The target was the protein SlyX homolog.

Target sequence: MTNEQLNQRLELLETKAAFQEVTIEHLNQTVIQLQLESAKLKEQLKLLSDKYKSSQVSHIASMSEETPPPHY

Starting minibinder sequence: SREMEIAAKELIRNLERVTRYIAAAIRAASKYRRQVVDGGRARRVDNWLRRARKAHREMRAAIREAKRLLRASQ

Predicted structure:
């Protein structure tokens, strides 16, 4: 292997390493956005689920549904 | 109720969109991981994949729950 061939290979490896660092930084930014969006959607699901459960309890016992009249 | 049905459908659409995005990101990162030889960089990508795969599983579970809620509202 000549000195020129060795230098050329070193430059290619350095370029690859720099690209890999940029790619890893981009991945880190992406996971932050994924975590934020996922947390938002999970919270929306929880709120909707809680609303449904509350509606079921309210429907069963609420004034909008006739309750059994134990005093009859 | 109609309001619950609309909200559940919108939530399912958003969950499915994010799930597809996560799956595509995992595929791209997995392909990139095969190119990485440096142990430190490899660990950083492996940690990213672990976190992304966890988020993917959680989103799929959320889709199942949201679909159960939609059925209950109909």
């Amino acid at each position: 292997m000549t000195n020129e061939q060795l230098n050329q290979r070193l430059e290619l490896l350095e370029t690859k390493a720099a690209f890999q660092e940029v790619t890893i930084e981009h991945l880190n930014q992406t996971v932050i956005q994924l975590q934020l969006e996922s947390a938002k959607l999970k919270e929306q699901l929880k709120l909707l689920s809680d609303k449904y459960k509350s509606s079921q309890v309210s429907h069963i016992a609420s004034m909008s549904e006739e309750t059994p009249p134990p005093h009859y | 109720s109609r309001e619950m049905e609309i909200a559940a459908k919108e939530l399912i659409r958003n969950l499915e969109r994010v799930t597809r995005y996560i799956a595509a990101a995992i595929r791209a990162a997995s392909k990139y991981r095969r190119q990485v030889v440096d142990g430190g960089r490899a660990r950083r990508v492996d940690n990213w994949l672990r976190r992304a795969r966890k988020a993917h599983r959680e989103m799929r579970a959320a889709i199942r729950e949201a679909k159960r809620l939609l059925r209950a509202s109909q």

All structures and binding effects described here came from computation rather than measurement.

## Variant 1: V36N/V45N

V36N/V45N left predicted affinity essentially unchanged, and the starting design remained the parent. In the binder's loop, N36 lost a marginal contact with target Q20, while N45 in helix 2 only grazed target I24, against which the valine had rested. New contacts with target L27 and V31 may have offset these and other losses.

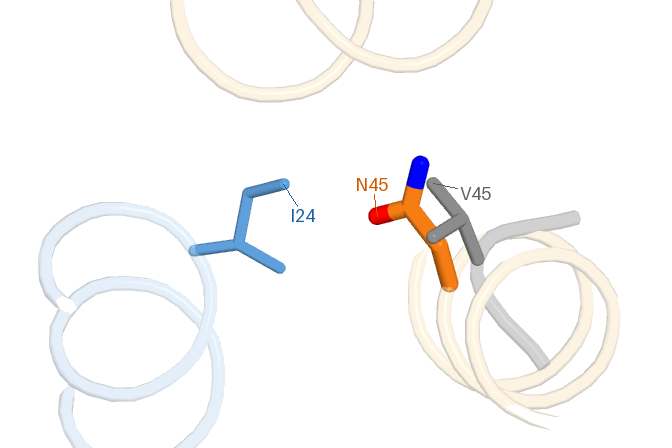
V45N beside target I24, with the old binder laid onto the new pose (old side chain gray, new orange, target residues blue). In every panel, a dashed line is a polar contact in that particular model; the text follows the consensus of the predictions, so the two can differ.

## Variant 2: Y21K

Y21K was expected to enhance affinity and was carried forward. The tyrosine in binder helix 1 had lain against target T30 and L34. Lysine kept the L34 contact and added a salt bridge to target E37, suggesting that an aliphatic chain with a positive tip suited this partly acidic surface.

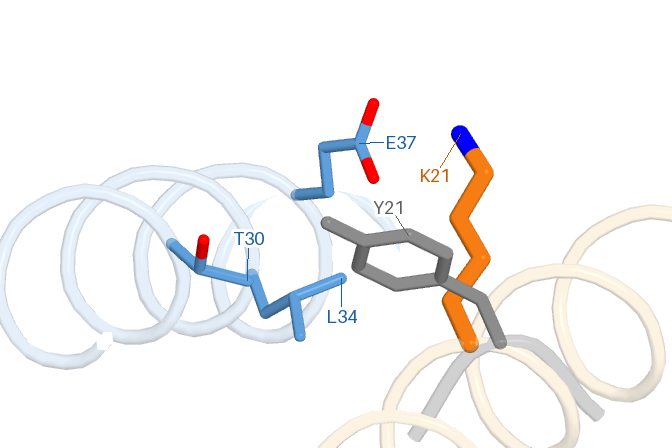
Y21K with target T30, L34 and E37.

## Variant 3: E3D/E65A/A72V

E3D/E65A/A72V made no appreciable difference to modelled affinity and was not kept. Binder D3 lost a glancing contact with target K51, A65 scarcely reached target L45, and V72 still met target Y52. Neither glutamate appeared essential.

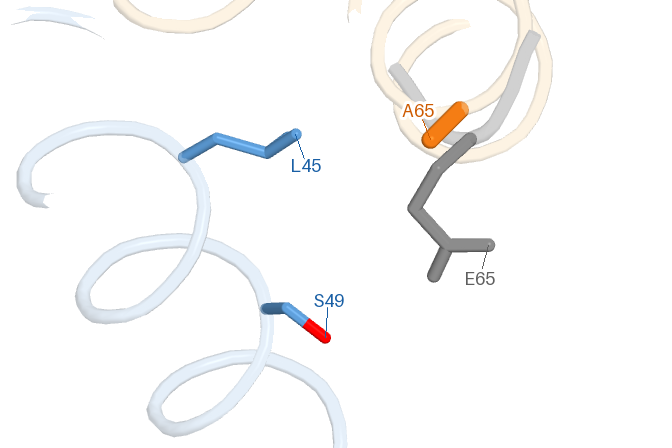
E65A with target L45 and S49.

## Variant 4: M4A/A72D

M4A/A72D was expected to reduce affinity and was discarded. Binder M4, early in helix 1, had spanned target L48, K51 and Y52, whereas alanine only brushed L48. Binder D72 still met Y52 but placed a charge beside its ring. Either change could have been responsible.

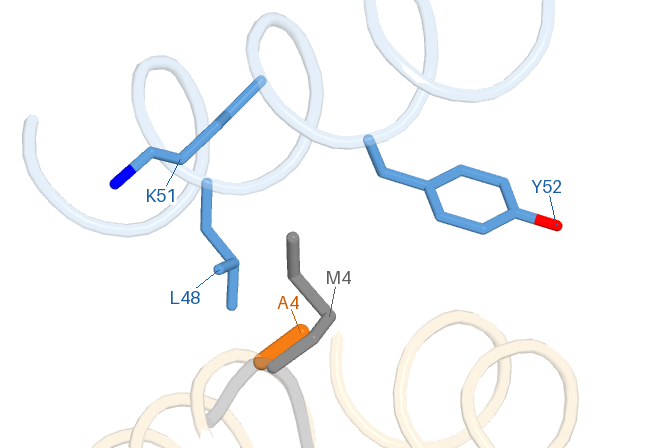
M4A with target L48, K51 and Y52.

## Variant 5: L15P/R44E/E58D

L15P/R44E/E58D sharply reduced predicted affinity, so the parent stood. The complex could not be modelled reliably. In the parent, binder L15 contacted target L41, while binder R44 and E58 formed salt bridges with target E21 and K42, respectively. Proline may have disrupted helix 1, and the reversed charge and shortened acid may have undone both bridges.

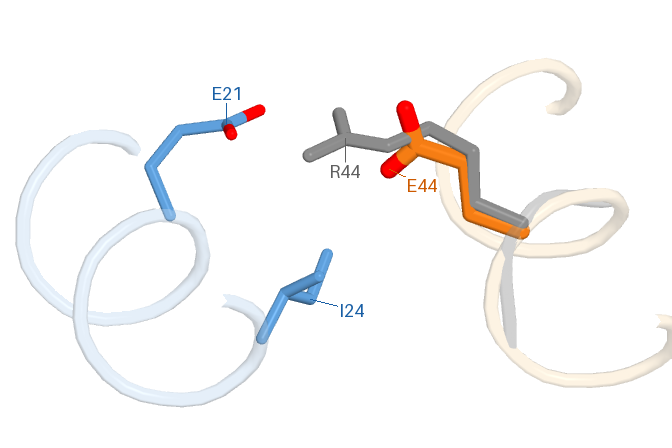
R44E with target E21 and I24, the variant laid onto the parent's pose.

## Variant 6: L11Y/I22L/E65L

L11Y/I22L/E65L was rejected with a large predicted loss of affinity. No dependable binding geometry emerged to explain it. Binder L11 had sat among target L41, Q44 and L45, where a bulkier, more polar tyrosine might fit poorly, but the edits facing target L34 and L45 could also have contributed.

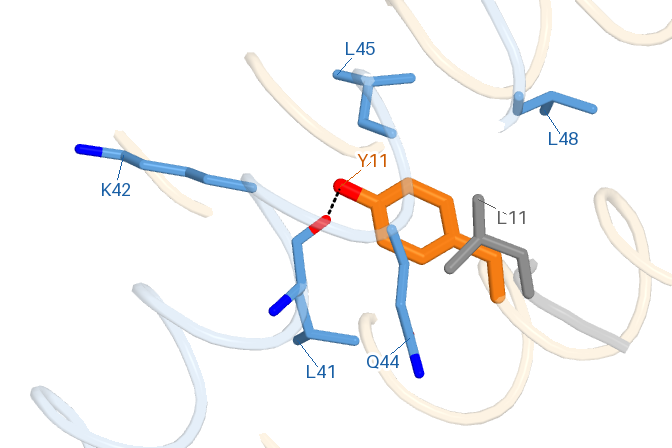
L11Y with target L41, K42, Q44, L45 and L48.

## Variant 7: N14W/R41T/W48Y

N14W/R41T/W48Y was expected to reduce affinity greatly and was dropped. Binder W14 stayed against target L41, but T41 lost arginine's hydrogen bond to target Q20 and salt bridge to target E21. Binder Y48 gave up target V31 and a hydrogen bond to the target L27 backbone, instead contacting I24, L27 and N28. The individual effects could not be separated.

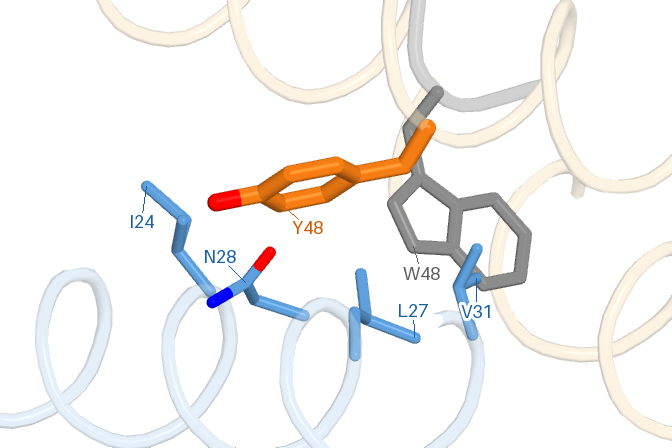
W48Y with target I24, L27, N28 and V31.

## Variant 8: R41Q

R41Q alone had little effect on predicted affinity, and the parent was retained. Glutamine at this helix 2 position kept the contact with target I24 but lost the bonds to target Q20 and E21. Those bonds therefore seemed dispensable, and their loss was unlikely to explain variant 7 by itself.

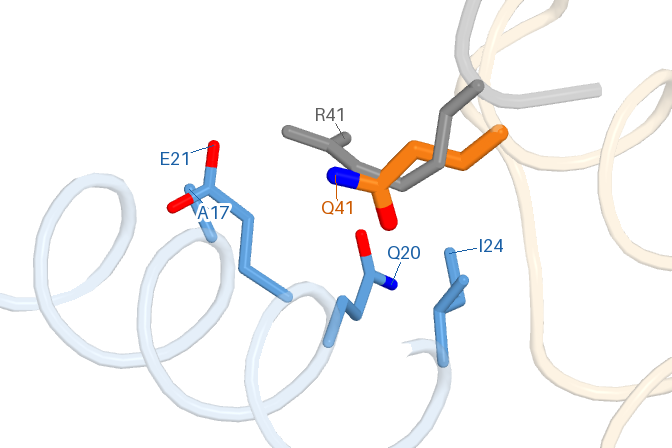
R41Q with target A17, Q20, E21 and I24.

## Variant 9: E3W

With E3W, computed affinity stayed level, and the edit was not adopted. Binder E3 had only skimmed target K51, and tryptophan found no consistent partner. The position probably lay too far outside the interface for a large ring to help.

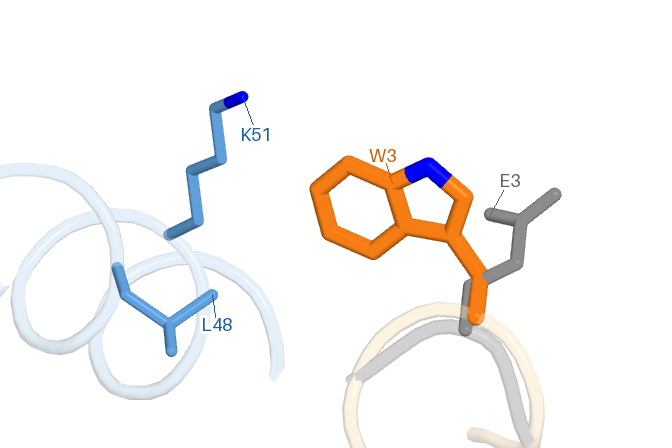
E3W with target L48 and K51.

## Variant 10: A25T/A66L/L69N

A25T/A66L/L69N caused a steep fall in predicted affinity and was set aside. The binder's placement was uncertain. In the parent, binder L69 lay against target L48, S49 and Y52, a largely nonpolar patch that asparagine would probably cover poorly. Enlarging the alanines near target T30, L34 and L45 may also have caused crowding.

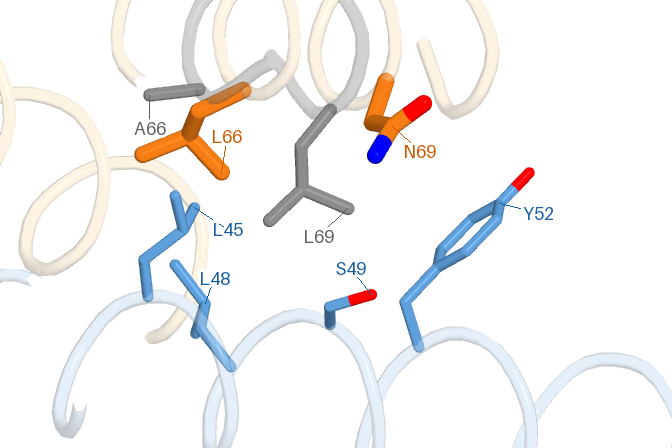
L69N and A66L with target L45, L48, S49 and Y52, the variant laid onto the parent's pose.

## Variant 11: Y32T/S73I

Y32T/S73I enhanced predicted affinity, and both edits joined Y21K in the parent. Binder T32 kept only target T23, losing tyrosine's contacts with target Q20 and I24. Near the end of helix 2, I73 reached target Y52 where serine had made no lasting contact, and the binder A72 backbone gained a hydrogen bond to Y52. Better coverage of that ring was a plausible cause, although neither edit was tested alone.

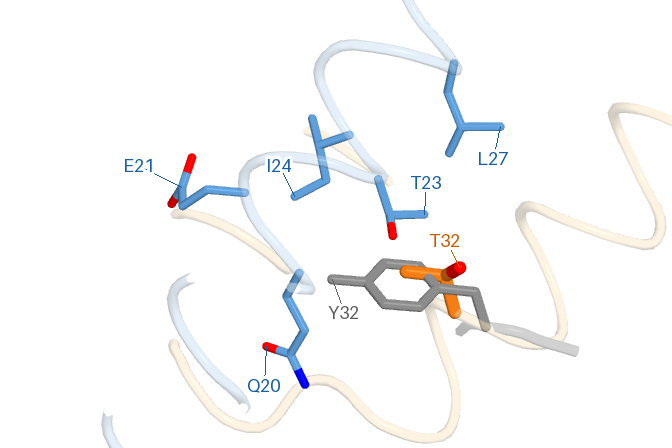
Y32T with target Q20, E21, T23, I24 and L27.

## Variant 12: K21L/R41Q

K21L/R41Q was predicted to bind about as well as the parent, which stayed in place. Binder K21 no longer bridged to target E37 in this parent, and leucine preserved its contact with target L34, while binder R17 paired with E37. Binder Q41 replaced a salt bridge with hydrogen bonds to target E21 and the A17 backbone. Neither replaced charge appeared necessary.

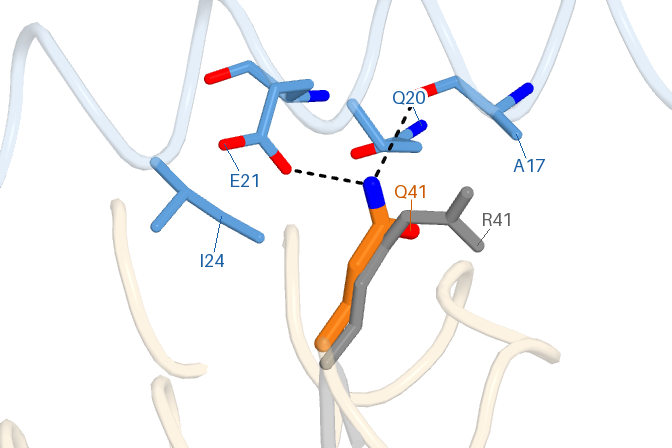
R41Q beside target A17, Q20, E21 and I24.

## Variant 13: A8I/E58V/L69R

For A8I/E58V/L69R, modelled affinity was far lower, and the edits were discarded. Binder I8 remained peripheral, and V58 lost the salt bridge to target K42. Binder R69 hydrogen-bonded to target S49 but left L48 and Y52 and approached the like-charged target K53. Binder A72 also lost Y52. As in variant 10, a polar residue at 69 was a plausible but unproven cause.

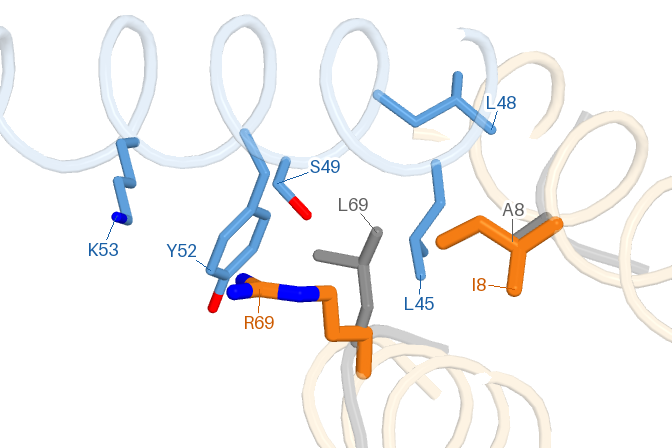
L69R and A8I with target L45, L48, S49, Y52 and K53.

## Variant 14: L11F/L15V/A29V

L11F/L15V/A29V was expected to reduce affinity severely and was not kept. All three helix 1 residues retained their partners, but binder M4 and A7 lost target L48, and binder N14 lost target L41. The altered shapes may have kept the helix from seating closely, even though every replacement was hydrophobic.

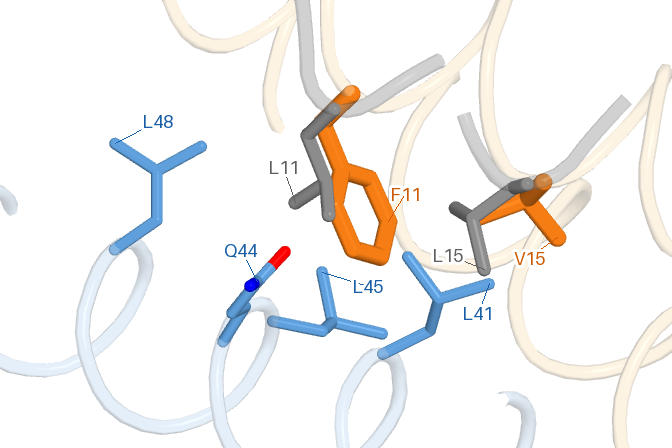
L11F and L15V with target L41, Q44, L45 and L48.

## Variant 15: R41Q/W48I/E65Q

R41Q/W48I/E65Q was expected to enhance affinity and became the parent. Binder Q41 hydrogen-bonded to target E21 and the A17 backbone, and Q65 stayed against target L45. Binder I48 lost tryptophan's hydrogen bond but contacted target L27, N28 and V31, while binder R51 newly engaged N28 and V31. Because R41Q had been neutral earlier, a closer fit around the smaller isoleucine was a reasonable explanation, though W48I was never isolated.

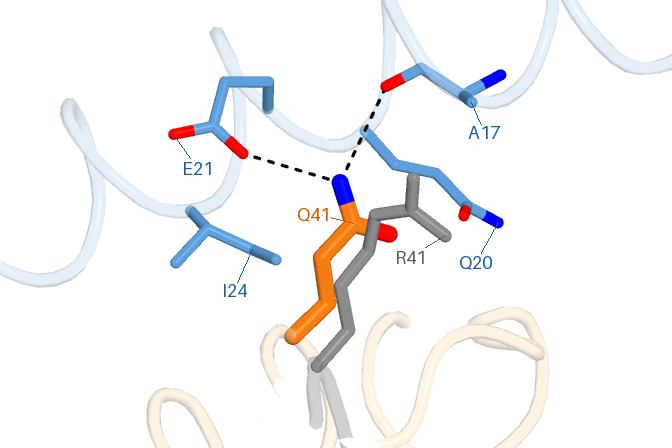
R41Q near target A17, Q20, E21 and I24.

## Variant 16: M4W/N14L/Q41G

M4W/N14L/Q41G roughly matched the parent in predicted affinity and did not replace it. Binder W4 covered target L48, K51 and Y52 as methionine had, and L14 still met target L41. Glycine removed the hydrogen bonds of binder Q41, but new contacts from binder V37 to target K16, A17 and Q20 may have compensated.

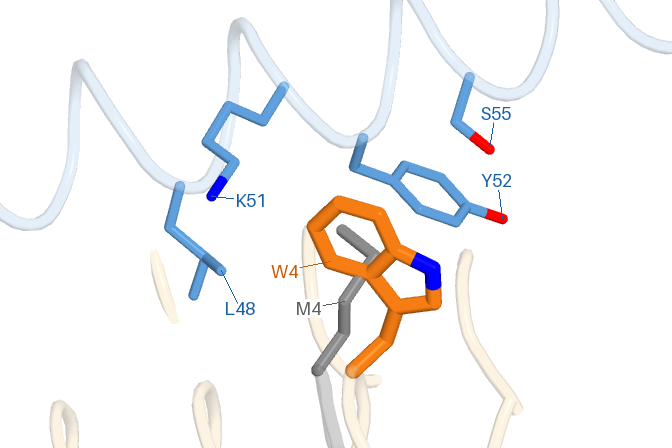
M4W with target L48, K51, Y52 and S55.

## Variant 17: R44N/A72F

R44N/A72F produced no clear shift in computed affinity and was left out. Binder N44 lost arginine's salt bridges to target E21 and E25, while F72 stayed against target Y52 without the backbone hydrogen bond. Charge pairing with this acidic patch again seemed to add little, perhaps because water competes for such groups.

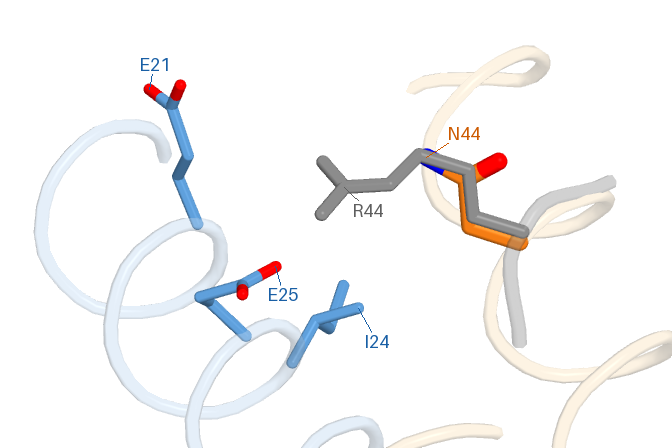
R44N with target E21, I24 and E25.

## Variant 18: T32I/L69M

T32I/L69M was expected to preserve affinity, leaving the parent unchanged. Binder residue 32 shifted from target L27 to T23 and I24. Binder M69 kept leucine's contacts with target L48, S49 and Y52, consistent with a preference for nonpolar side chains there.

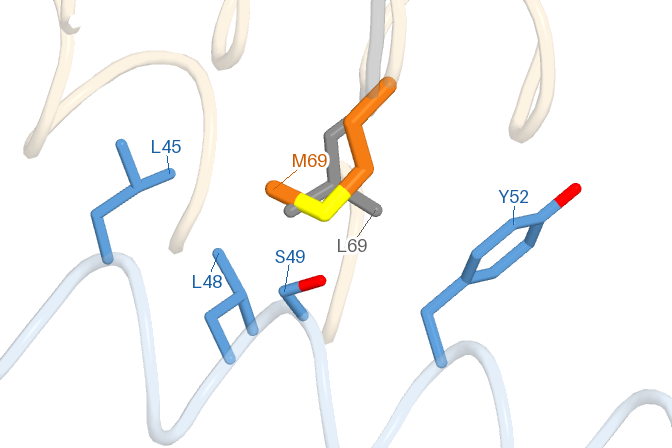
L69M with target L45, L48, S49 and Y52.

## Variant 19: I22V/A29K

I22V/A29K reduced predicted affinity and was rejected. Binder V22 still met target L34, and K29 added a hydrogen bond to the target L27 backbone and a contact with V31. However, binder I48 lost L27 and binder R51 lost V31. Lysine may have displaced useful neighbours, or the smaller valine may have covered L34 less well.

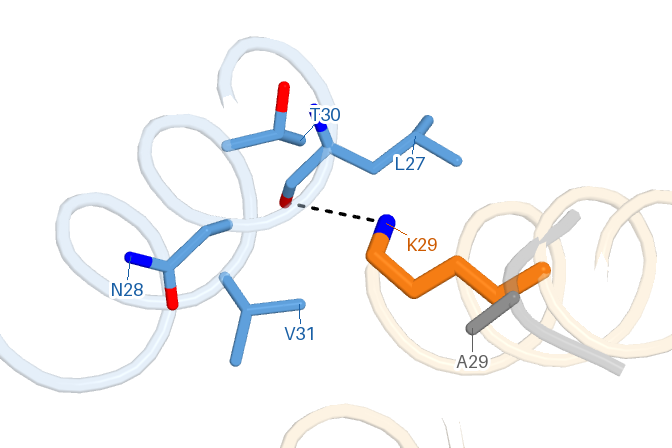
A29K with target L27, N28, T30 and V31.

## Final design and target preferences

The best design was variant 15, which carried Y21K/Y32T/R41Q/W48I/E65Q/S73I and was expected to bind far more strongly than the start. Its interface was predicted with confidence.

Final sequence: SREMEIAAKELIRNLERVTRKIAAAIRAASKTRRQVVDGGQARRVDNILRRARKAHREMRAAIRQAKRLLRAIQ

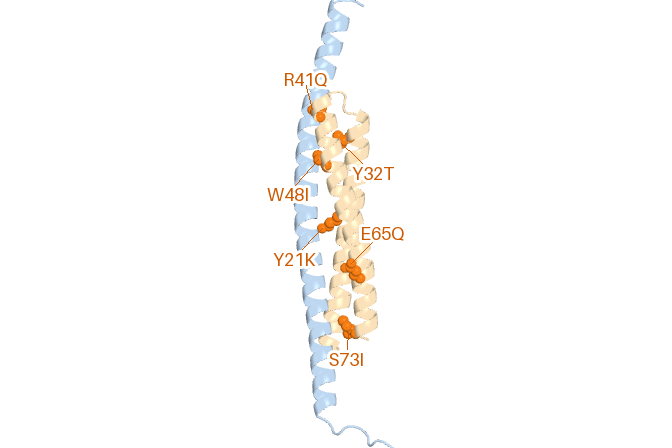
The final complex, with the target pale blue, the binder pale orange and side chains that differ from the start as orange spheres.

The predictions favored two binder helices covering the hydrophobic stripe from target I24 to Y52. Around target L48 and Y52, they favored a large nonpolar residue at binder position 4, leucine or methionine at 69, and isoleucine at 73, which arrived together with threonine at 32. Near target L41 and L45, the best design kept binder L11 and L15. Target L34 was covered by binder I22 and accepted lysine or leucine at 21, while target L27 and V31 were well served by binder A29, I48 and R51.

Salt bridges from binder positions 41 and 44 appeared optional, whereas the one from binder E58 to target K42 was present in every improved design. Although the evidence came from combined edits, the predictions argued against polar residues at binder position 69, alanine at 4, aspartate at 72, larger residues at 29, proline within helix 1, and reshaping the leucines at 11 and 15.